Researcher: The target is the heterocyst frequency control protein PatD from Oscillatoriales, possibly a single domain of it: MLTKEFHKAIAQFRQSLEKLQKTMVSDQSDVNQMTEAFGEVQTVFESRIMQLCDSDSQLQLQSYITETHKQMRLLGLDLRFLKASRHSATTRERLASMRDRISILIGYSTVVLDKTID

The starting binder is this nanobody: QVQLQESGGGLVQAGGSLRLSCTTSGFFLPLYSLSWFRQAPGEEREFVGAINGVNGRTDYADSVKGRFTISRDNAKNTFYLQMNSLKTEDTAVYYCARGEGPRLSSDYDVWGQGTQVTVSS

Folding the sequences together gives this model.
């Protein structure tokens, strides 16, 4: 069961992910806008989510932080590779990978928020 | 300690049905993708099917589509494989696994010990 503080932090993080997701909806995704939105996601992750770790061993929270951290590292790599892309096919593949990873991250947050609400 | 344990295997006649269970512990099941693999003697592990933990989407090997159904009960920490219209070529040890990848055994980090399914003609 999550405390109010943890719930708020996870909801804020999901909101930042949804904002990032919106930068990737158009056919002409703007890498600068995506980078800025990712920066906000990363800031919320580091300042709110990573600070939720404590000595209380809530399996739900431990699983969430572990898997979210893993996906955040991979998303950062995706963005780095996207910025280095020189071919439209490679760019399209990186964008698809990033969209999937963002959906996974939003899904993790949604599952945890829903399971802790009656 | 993350653990998976299969059960429900056995001997069944061709055309019959069997339901396998995978009981999980040590992780929050709704976050993870879960898969069934199988291995016949002398062969590599073969993907059977998977369920995505977050969105609930299922994916199946062509050889089992329409005959096998994956489901889960998050409250019981249990993941199921319903096998219908069984064929002799379905004979194998069945494993459940946790991971992120859809089809490759290398994408899965925790495995059960396996349960034998034998389909007689």
């Amino acid at each position: 069961m999550l405390t109010k503080e943890f719930h708020k932090a996870i909801a804020q993080f999901r909101q930042s992910l949804e904002k990032l997701q919106k930068t990737m909806v158009s056919d002409q995704s703007d890498v600068n806008q995506m980078t800025e939105a990712f920066g906000e996601v990363q800031t919320v992750f580091e300042s709110r989510i990573m600070q939720l770790c404590d000595s209380d061993s809530q399996l739900q929270l431990q699983s969430y932080i572990t898997e979210t951290h893993k996906q955040m590292r991979l998303l950062g790599l995706d963005l780095r590779f996207l910025k280095a892309s020189r071919h439209s096919a490679t760019t399209r593949e990186r964008l698809a990978s990033m969209r999937d990873r963002i959906s996974i991250l939003i899904g993790y947050s949604t599952v945890v928020l829903d399971k802790t609400i009656d | 300690q993350v653990q998976l344990q299969e059960s429900g295997g056995g001997l069944v006649q061709a055309g019959g049905s069997l339901r396998l269970s995978c009981t999980t512990s040590g992780f929050f099941l709704p976050l993870y993708s879960l898969s069934w693999f199988r291995q016949a003697p002398g062969e590599e592990r073969e993907f059977v099917g998977a369920i995505n933990g977050v969105n609930g989407r299922t994916d199946y090997a062509d050889s089992v589509k329409g005959r096998f159904t994956i489901s889960r009960d998050n409250a019981k920490n249990t993941f199921y494989l319903q096998m219908n219209s069984l064929k002799t070529e379905d004979t194998a040890v069945y494993y459940c696994a946790r991971g992120e990848g859809p089809r490759l055994s290398s994408d899965y980090d925790v495995w059960g010990q396996g349960t034998q399914v034998t389909v007689s003609s």

How does it sit?

Modeller: Every structure here is computer-generated, and every outcome is a prediction from those structures rather than a measurement. Numbering is sequential along each chain.

The nanobody lies against PatD's helices, mainly through its CDR1 loop. Its Phe28 rests against target Gln60, Val111 and Lys115, with a backbone hydrogen bond to target Ser63. Its Leu31 nestles among target Ser63, Tyr64, Tyr108 and Val111, and its Tyr32 leans on and hydrogen-bonds to target Glu67. In CDR2, Val54 covers target Gly107 and Tyr108. In CDR3, Glu100 forms a salt bridge with target Lys70 but sits near the like-charged target Glu67.

Researcher: Take the nanobody mutations Tyr32 to Lys and Asp107 to Arg. The tyrosine bonds to target Glu67, while the aspartate has no steady partner. What happens?

Modeller: The variant scores far below the starting design, our reference, and has no reliable pose. Lysine might seem suited to a glutamate, but charge may not replace the ring's packing. Arg107 could also contribute.

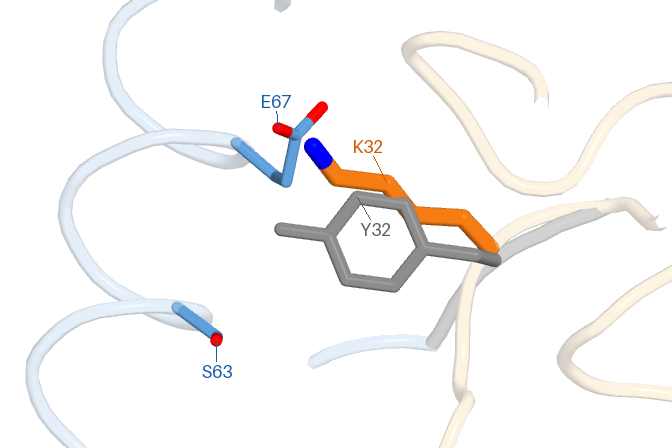
Binder Tyr32 to Lys near target Ser63 and Glu67, with the old side chain gray, the new one orange and target residues blue. Dashes in these pictures mark polar contacts in a single prediction; a bond that most other predictions lack is treated as absent in the text.

Researcher: What about Phe27 to Tyr, Phe28 to Ile and Leu31 to Asp? Phe27 only grazes target Leu59 and Ser63, while the other two both reach target Val111.

Modeller: Together they are predicted to destabilize the complex greatly, leaving no dependable placement. Putting a carboxylate in the leucine's largely hydrophobic site is a likely cost.

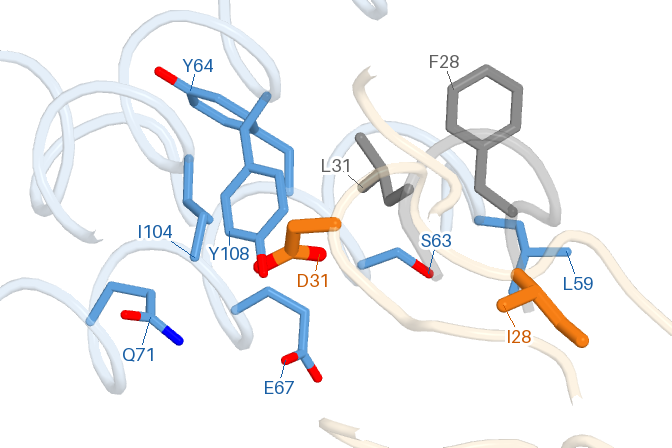
Binder Leu31 to Asp and Phe28 to Ile, with target Ser63, Tyr64 and Tyr108.

Researcher: And Phe27 to Tyr with Leu31 to Gly and Tyr32 to Phe, changing the residues against target Tyr64 and Glu67?

Modeller: That comes out far behind in the prediction, with the pose unresolved. Glycine has no side chain to pack and phenylalanine has no hydroxyl to bond, so either loss could matter.

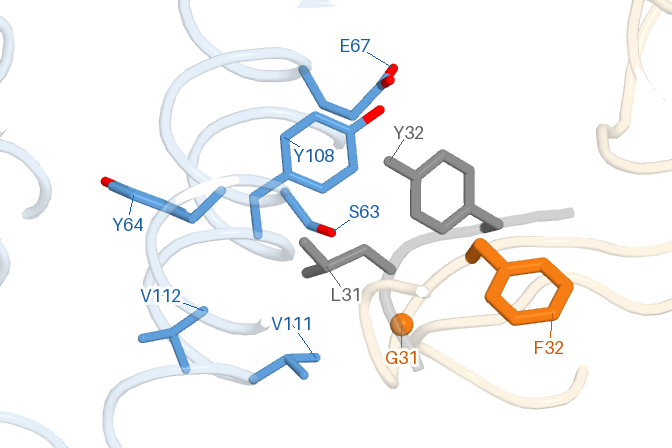
Binder Leu31 to Gly and Tyr32 to Phe, with target Tyr64, Glu67 and Tyr108.

Researcher: Binder Gly26 and Phe27 both brush target Leu59. How do Gly26 to Asp and Phe27 to Trp fare alongside Tyr32 to Asn?

Modeller: They score far below the reference, and no clear arrangement emerges. Asparagine is polar but may be too short to stand in for tyrosine at target Glu67. The other mutations cannot be ruled out.

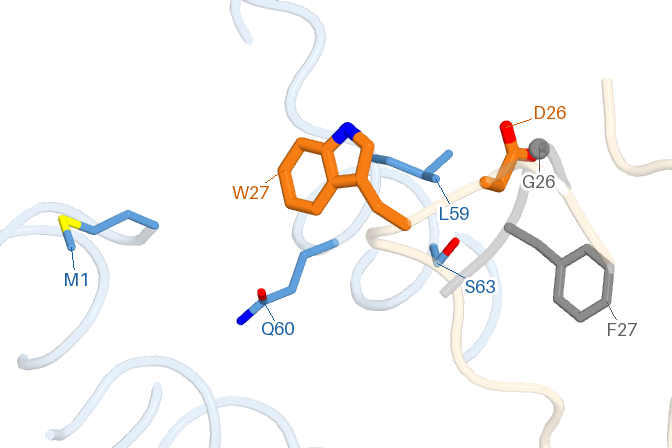
Binder Phe27 to Trp and Gly26 to Asp, near target Leu59, Gln60 and Ser63.

Researcher: Suppose Phe27 to Val, at the edge, accompanies Tyr32 to His, facing target Glu67.

Modeller: The pair is predicted to destabilize the complex severely, and its contacts are uncertain. Histidine has a ring and can donate a hydrogen bond, but perhaps lacks the necessary reach.

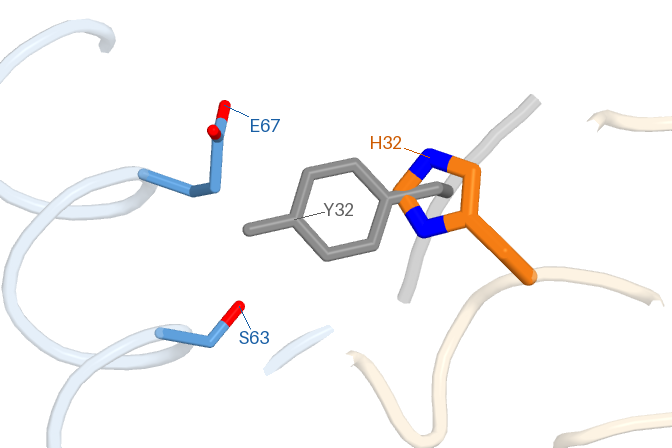
Binder Tyr32 to His beside target Ser63 and Glu67.

Researcher: What of Asn52 to Ser, Thr58 to Ile and Glu100 to Ser? The first two positions make no steady contact, and the glutamate lies by target Lys70 and Glu67.

Modeller: This variant scores above the start and becomes the reference, with all three mutations carried forward. Binder Ser52 and Ile58 still have no steady partner, and Ser100 lightly meets target Gln71 and Tyr108. Relieving repulsion from target Glu67 may outweigh losing the salt bridge, although no mutation is tested alone.

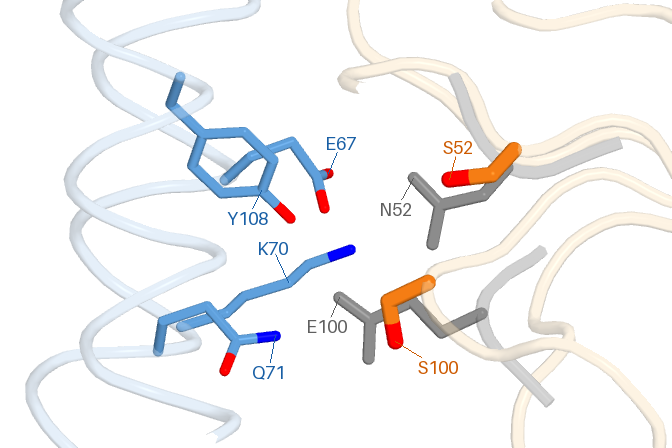
Binder Glu100 to Ser and Asn52 to Ser, with target Glu67, Lys70, Gln71 and Tyr108.

Researcher: From there, what do Tyr32 to Leu and Ser100 to Glu do? The tyrosine now rests on target Ser63 as well as Glu67.

Modeller: They come out far behind in the prediction, without a trustworthy pose. Target Glu67 would lose a hydrogen bond and regain a negative neighbour, plausibly a double penalty.

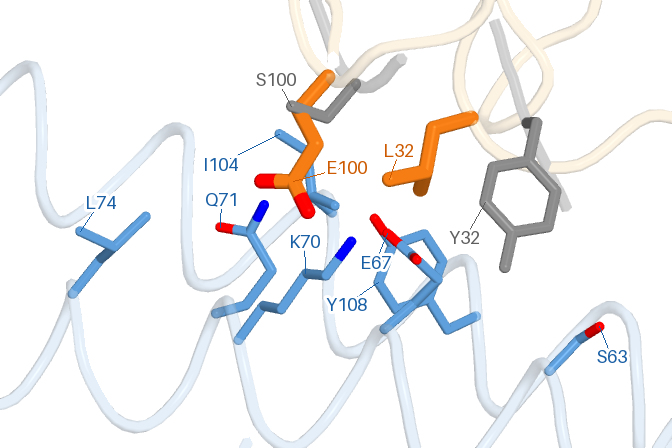
Binder Ser100 to Glu and Tyr32 to Leu, with target Ser63, Glu67 and Lys70.

Researcher: And Ser100 to Glu with Phe28 to Ser, where the ring lies against target Gln60 and Lys115?

Modeller: That scores far below the reference and cannot be placed reliably. The starting design holds a pose with Glu100, which makes the lost ring the likelier cause.

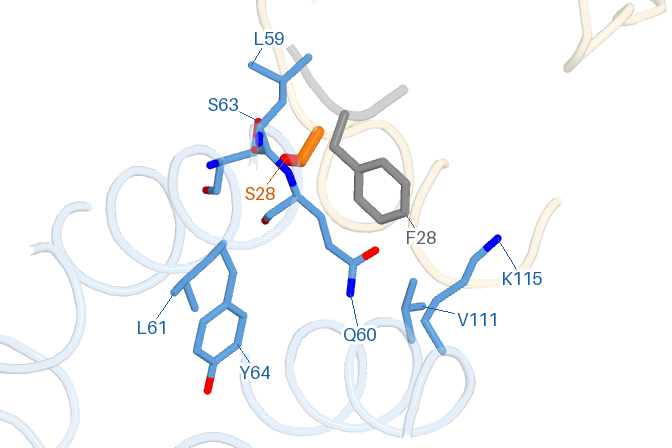
Binder Phe28 to Ser near target Gln60, Ser63 and Lys115.

Researcher: Consider Phe27 to Met, Phe28 to Leu and Pro30 to Leu. The proline skims target Val111, and the rings lie near target Leu59 and Gln60.

Modeller: These are predicted to destabilize the complex strongly, with no settled pose. All the replacements are hydrophobic, so side-chain shape or proline's restraint of the loop probably matters too.

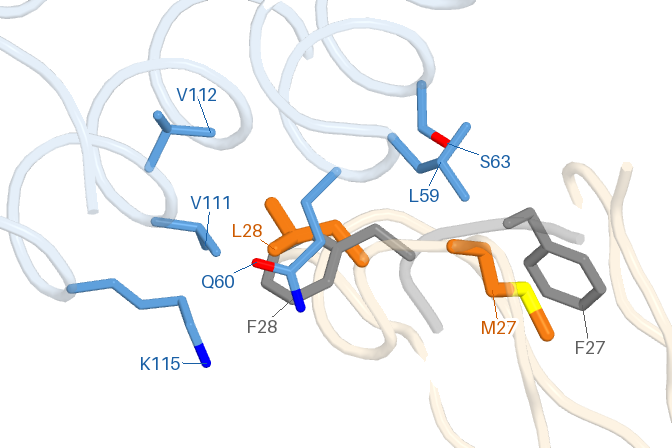
Binder Phe28 to Leu and Phe27 to Met, with target Leu59, Gln60 and Lys115.

Researcher: Binder Val54 now covers target Gly107, Tyr108 and Val111. What about Val54 to Tyr, plus Phe27 to Val and Ser100 to Thr at two lightly touching positions?

Modeller: The variant falls far behind in the prediction, its placement unclear. Opposite a glycine, valine can approach the helix closely, and tyrosine may not fit there. The other changes may share responsibility.

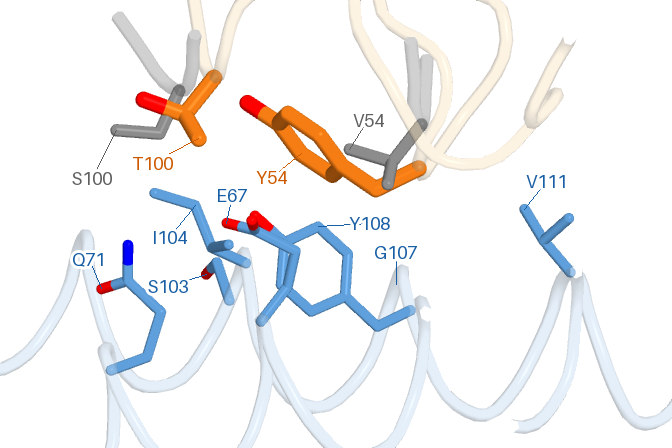
Binder Val54 to Tyr and Ser100 to Thr, with target Gln71, Gly107 and Tyr108.

Researcher: How about Tyr32 to Asn and Ser100 to Asn, at the positions meeting target Glu67 and Gln71?

Modeller: They score far below the reference and yield no credible interface. Amides offer hydrogen bonds, but presumably cannot supply tyrosine's broad packing surface.

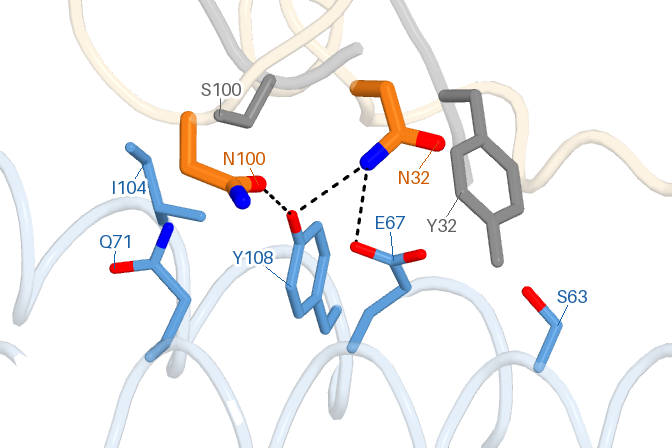
Binder Ser100 to Asn and Tyr32 to Asn, with target Ser63, Glu67 and Gln71.

Researcher: What follows from Phe28 to Thr, Tyr32 to Lys and Val54 to Arg? The old residues contact target Gln60, Glu67 and Tyr108, respectively.

Modeller: The combination is predicted to destabilize the complex greatly, and the pose is indeterminate. Three packing residues change at once, and two become long and charged, probably a poor match for the nonpolar parts of this surface.

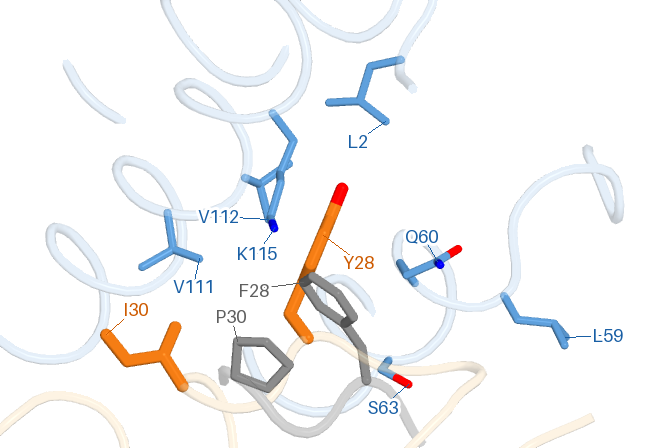
Binder Phe28 to Tyr and Pro30 to Ile, with target Gln60, Val111 and Lys115.

Researcher: That covers the three-mutation variant, but one comes just before it in order: Phe28 to Tyr with Pro30 to Ile, at the residues touching target Lys115 and Val111. How does each compare with the reference?

Modeller: The pair also scores far below it, with no convincing pose. Tyrosine keeps the ring, so the added hydroxyl or the lost proline may be responsible. The variant with Thr28, Lys32 and Arg54 removes that ring altogether, and neither is carried forward.

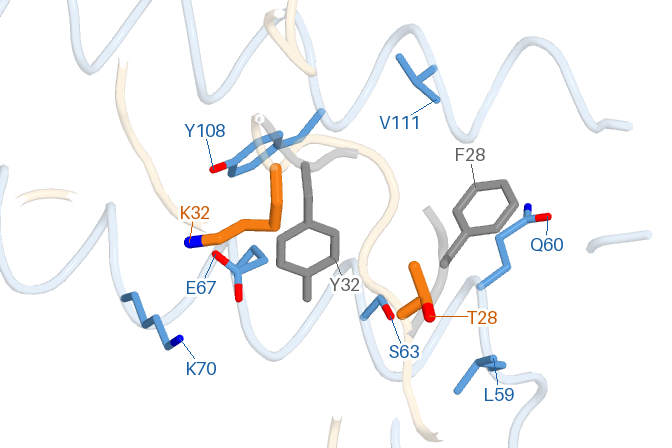
Binder Phe28 to Thr and Tyr32 to Lys, with target Gln60, Ser63 and Glu67.

Researcher: What about Pro30 to Leu and Leu31 to Val? Both positions meet target Val111, and the leucine also reaches target Tyr64 and Tyr108.

Modeller: This comes out far behind in the prediction, with no firm placement. The shorter valine may underfill the site, and replacing proline may loosen the loop.

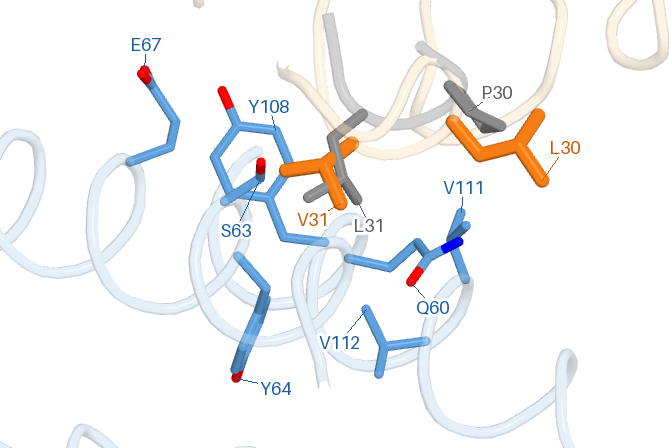
Binder Leu31 to Val and Pro30 to Leu, with target Tyr64, Tyr108 and Val111.

Researcher: And Phe28 to Leu, Leu31 to Tyr and Val54 to Leu, across the patch from target Gln60 to Tyr108?

Modeller: They are predicted to destabilize the complex sharply, leaving the contacts undefined. One side chain shrinks and two grow, which suggests that this patch is sensitive to where the bulk sits.

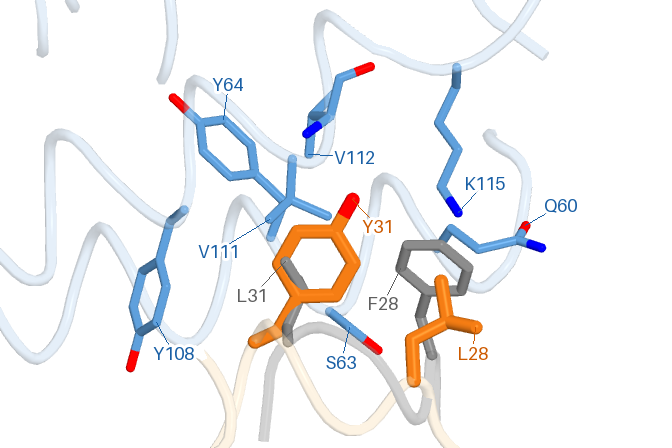
Binder Leu31 to Tyr and Phe28 to Leu, with target Gln60, Tyr64 and Tyr108.

Researcher: How does Phe27 to Leu, beside target Leu59, fare with Val54 to Trp, over target Gly107?

Modeller: The variant scores far below the reference and lacks a dependable pose. Tryptophan may crowd the helix, though every enlargement of binder Val54 comes with other mutations.

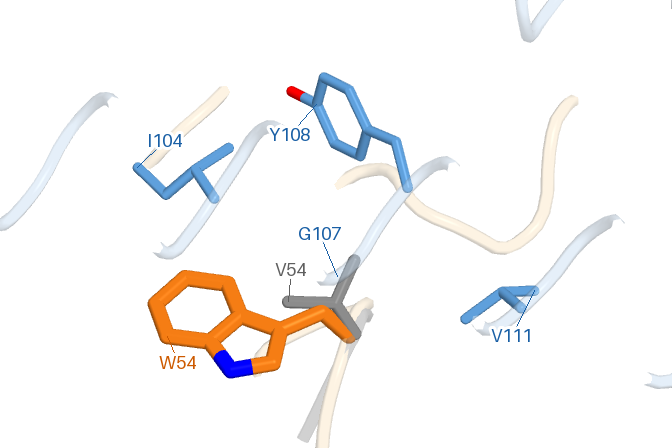
Binder Val54 to Trp near target Ile104, Gly107, Tyr108 and Val111.

Researcher: Take Phe28 to Thr and Gly53 to Ser. The ring contacts target Gln60 and Lys115, while the glycine has no regular partner.

Modeller: That lands far behind in the prediction, with its orientation uncertain. Threonine could still make a backbone hydrogen bond, so lost ring packing is a reasonable explanation. Serine might also reshape CDR2.

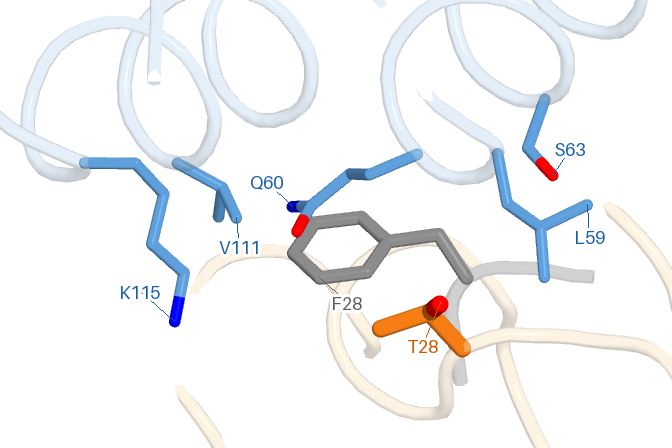
Binder Phe28 to Thr beside target Gln60, Ser63 and Lys115.

Researcher: In CDR3, what about Ser105 to Arg and Asp109 to Gly? The serine has no steady contact, and the aspartate just reaches target Lys70.

Modeller: This variant comes out ahead in the prediction and becomes the reference, carrying both mutations. Neither new residue touches PatD consistently, so the contacts do not explain the gain.

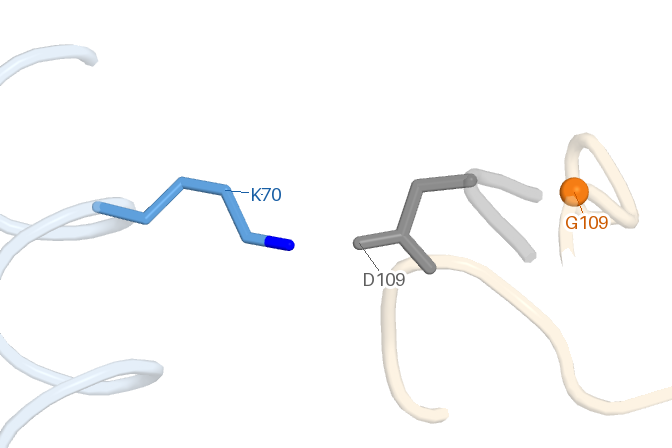
Binder Asp109 to Gly near target Lys70.

Researcher: Then Ser33 to Thr with Gly109 to Asp, restoring the aspartate? Neither binder position has a steady contact in the reference.

Modeller: The pair is predicted to stabilize the complex, and both are kept. Binder Asp109 now forms a salt bridge with target Lys70, while Thr33 has no steady partner. Binder Ser100 gains hydrogen bonds to target Glu67 and Lys70, and binder Val54 gains packing against target Ile104. Since Asp109 is present earlier without that bridge, Thr33 or Arg105 may help position the loops, but neither is isolated.

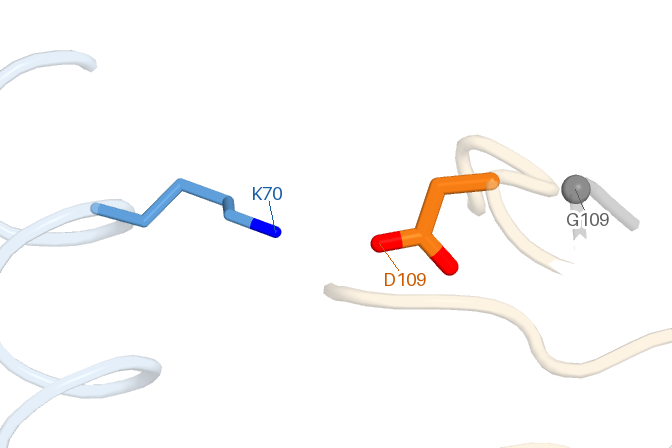
Binder Gly109 to Asp near target Lys70.

Researcher: Which design is best overall?

Modeller: That one, which scores far above the start and has a confidently predicted interface: QVQLQESGGGLVQAGGSLRLSCTTSGFFLPLYTLSWFRQAPGEEREFVGAISGVNGRIDYADSVKGRFTISRDNAKNTFYLQMNSLKTEDTAVYYCARGSGPRLRSDYDVWGQGTQVTVSS

It carries Ser33 to Thr, Asn52 to Ser, Thr58 to Ile, Glu100 to Ser and Ser105 to Arg.

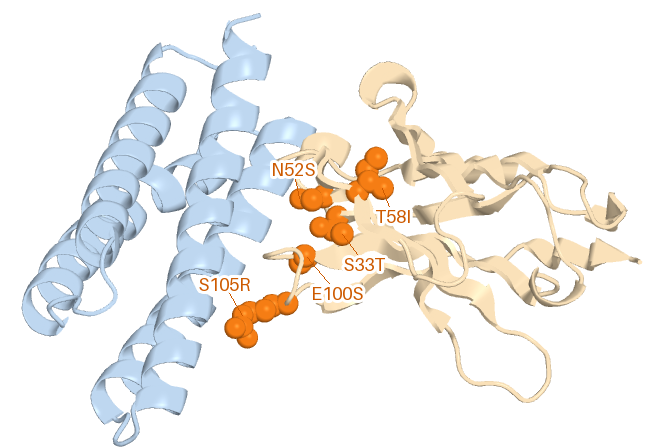
The whole final complex, with PatD pale blue, the nanobody pale orange and side chains that differ from the start as orange spheres.

Researcher: What does this target want from a binder?

Modeller: The predictions favor closely fitted hydrophobic side chains: binder Phe28 against target Gln60 and Lys115, binder Leu31 among target Tyr64, Tyr108 and Val111, and a compact binder Val54 over target Gly107. Binder Tyr32 supplies both packing and a hydrogen bond to target Glu67.

In CDR3, they favor a small, neutral Ser100 that can bond to both target Glu67 and Lys70, with negative charge placed at binder Asp109 to meet that lysine. Binder Gly101 adds a backbone hydrogen bond to target Tyr108, and binder Pro102 rests against target Asp100 and Ile104.

They disfavor an acid beside target Glu67, extra bulk at binder position 54, and replacing binder Phe28, Leu31 or Tyr32, even with similar residues. Because the mutations always come in groups, these preferences are inferences. The predicted gains all come from keeping those packing residues and adjusting positions around them.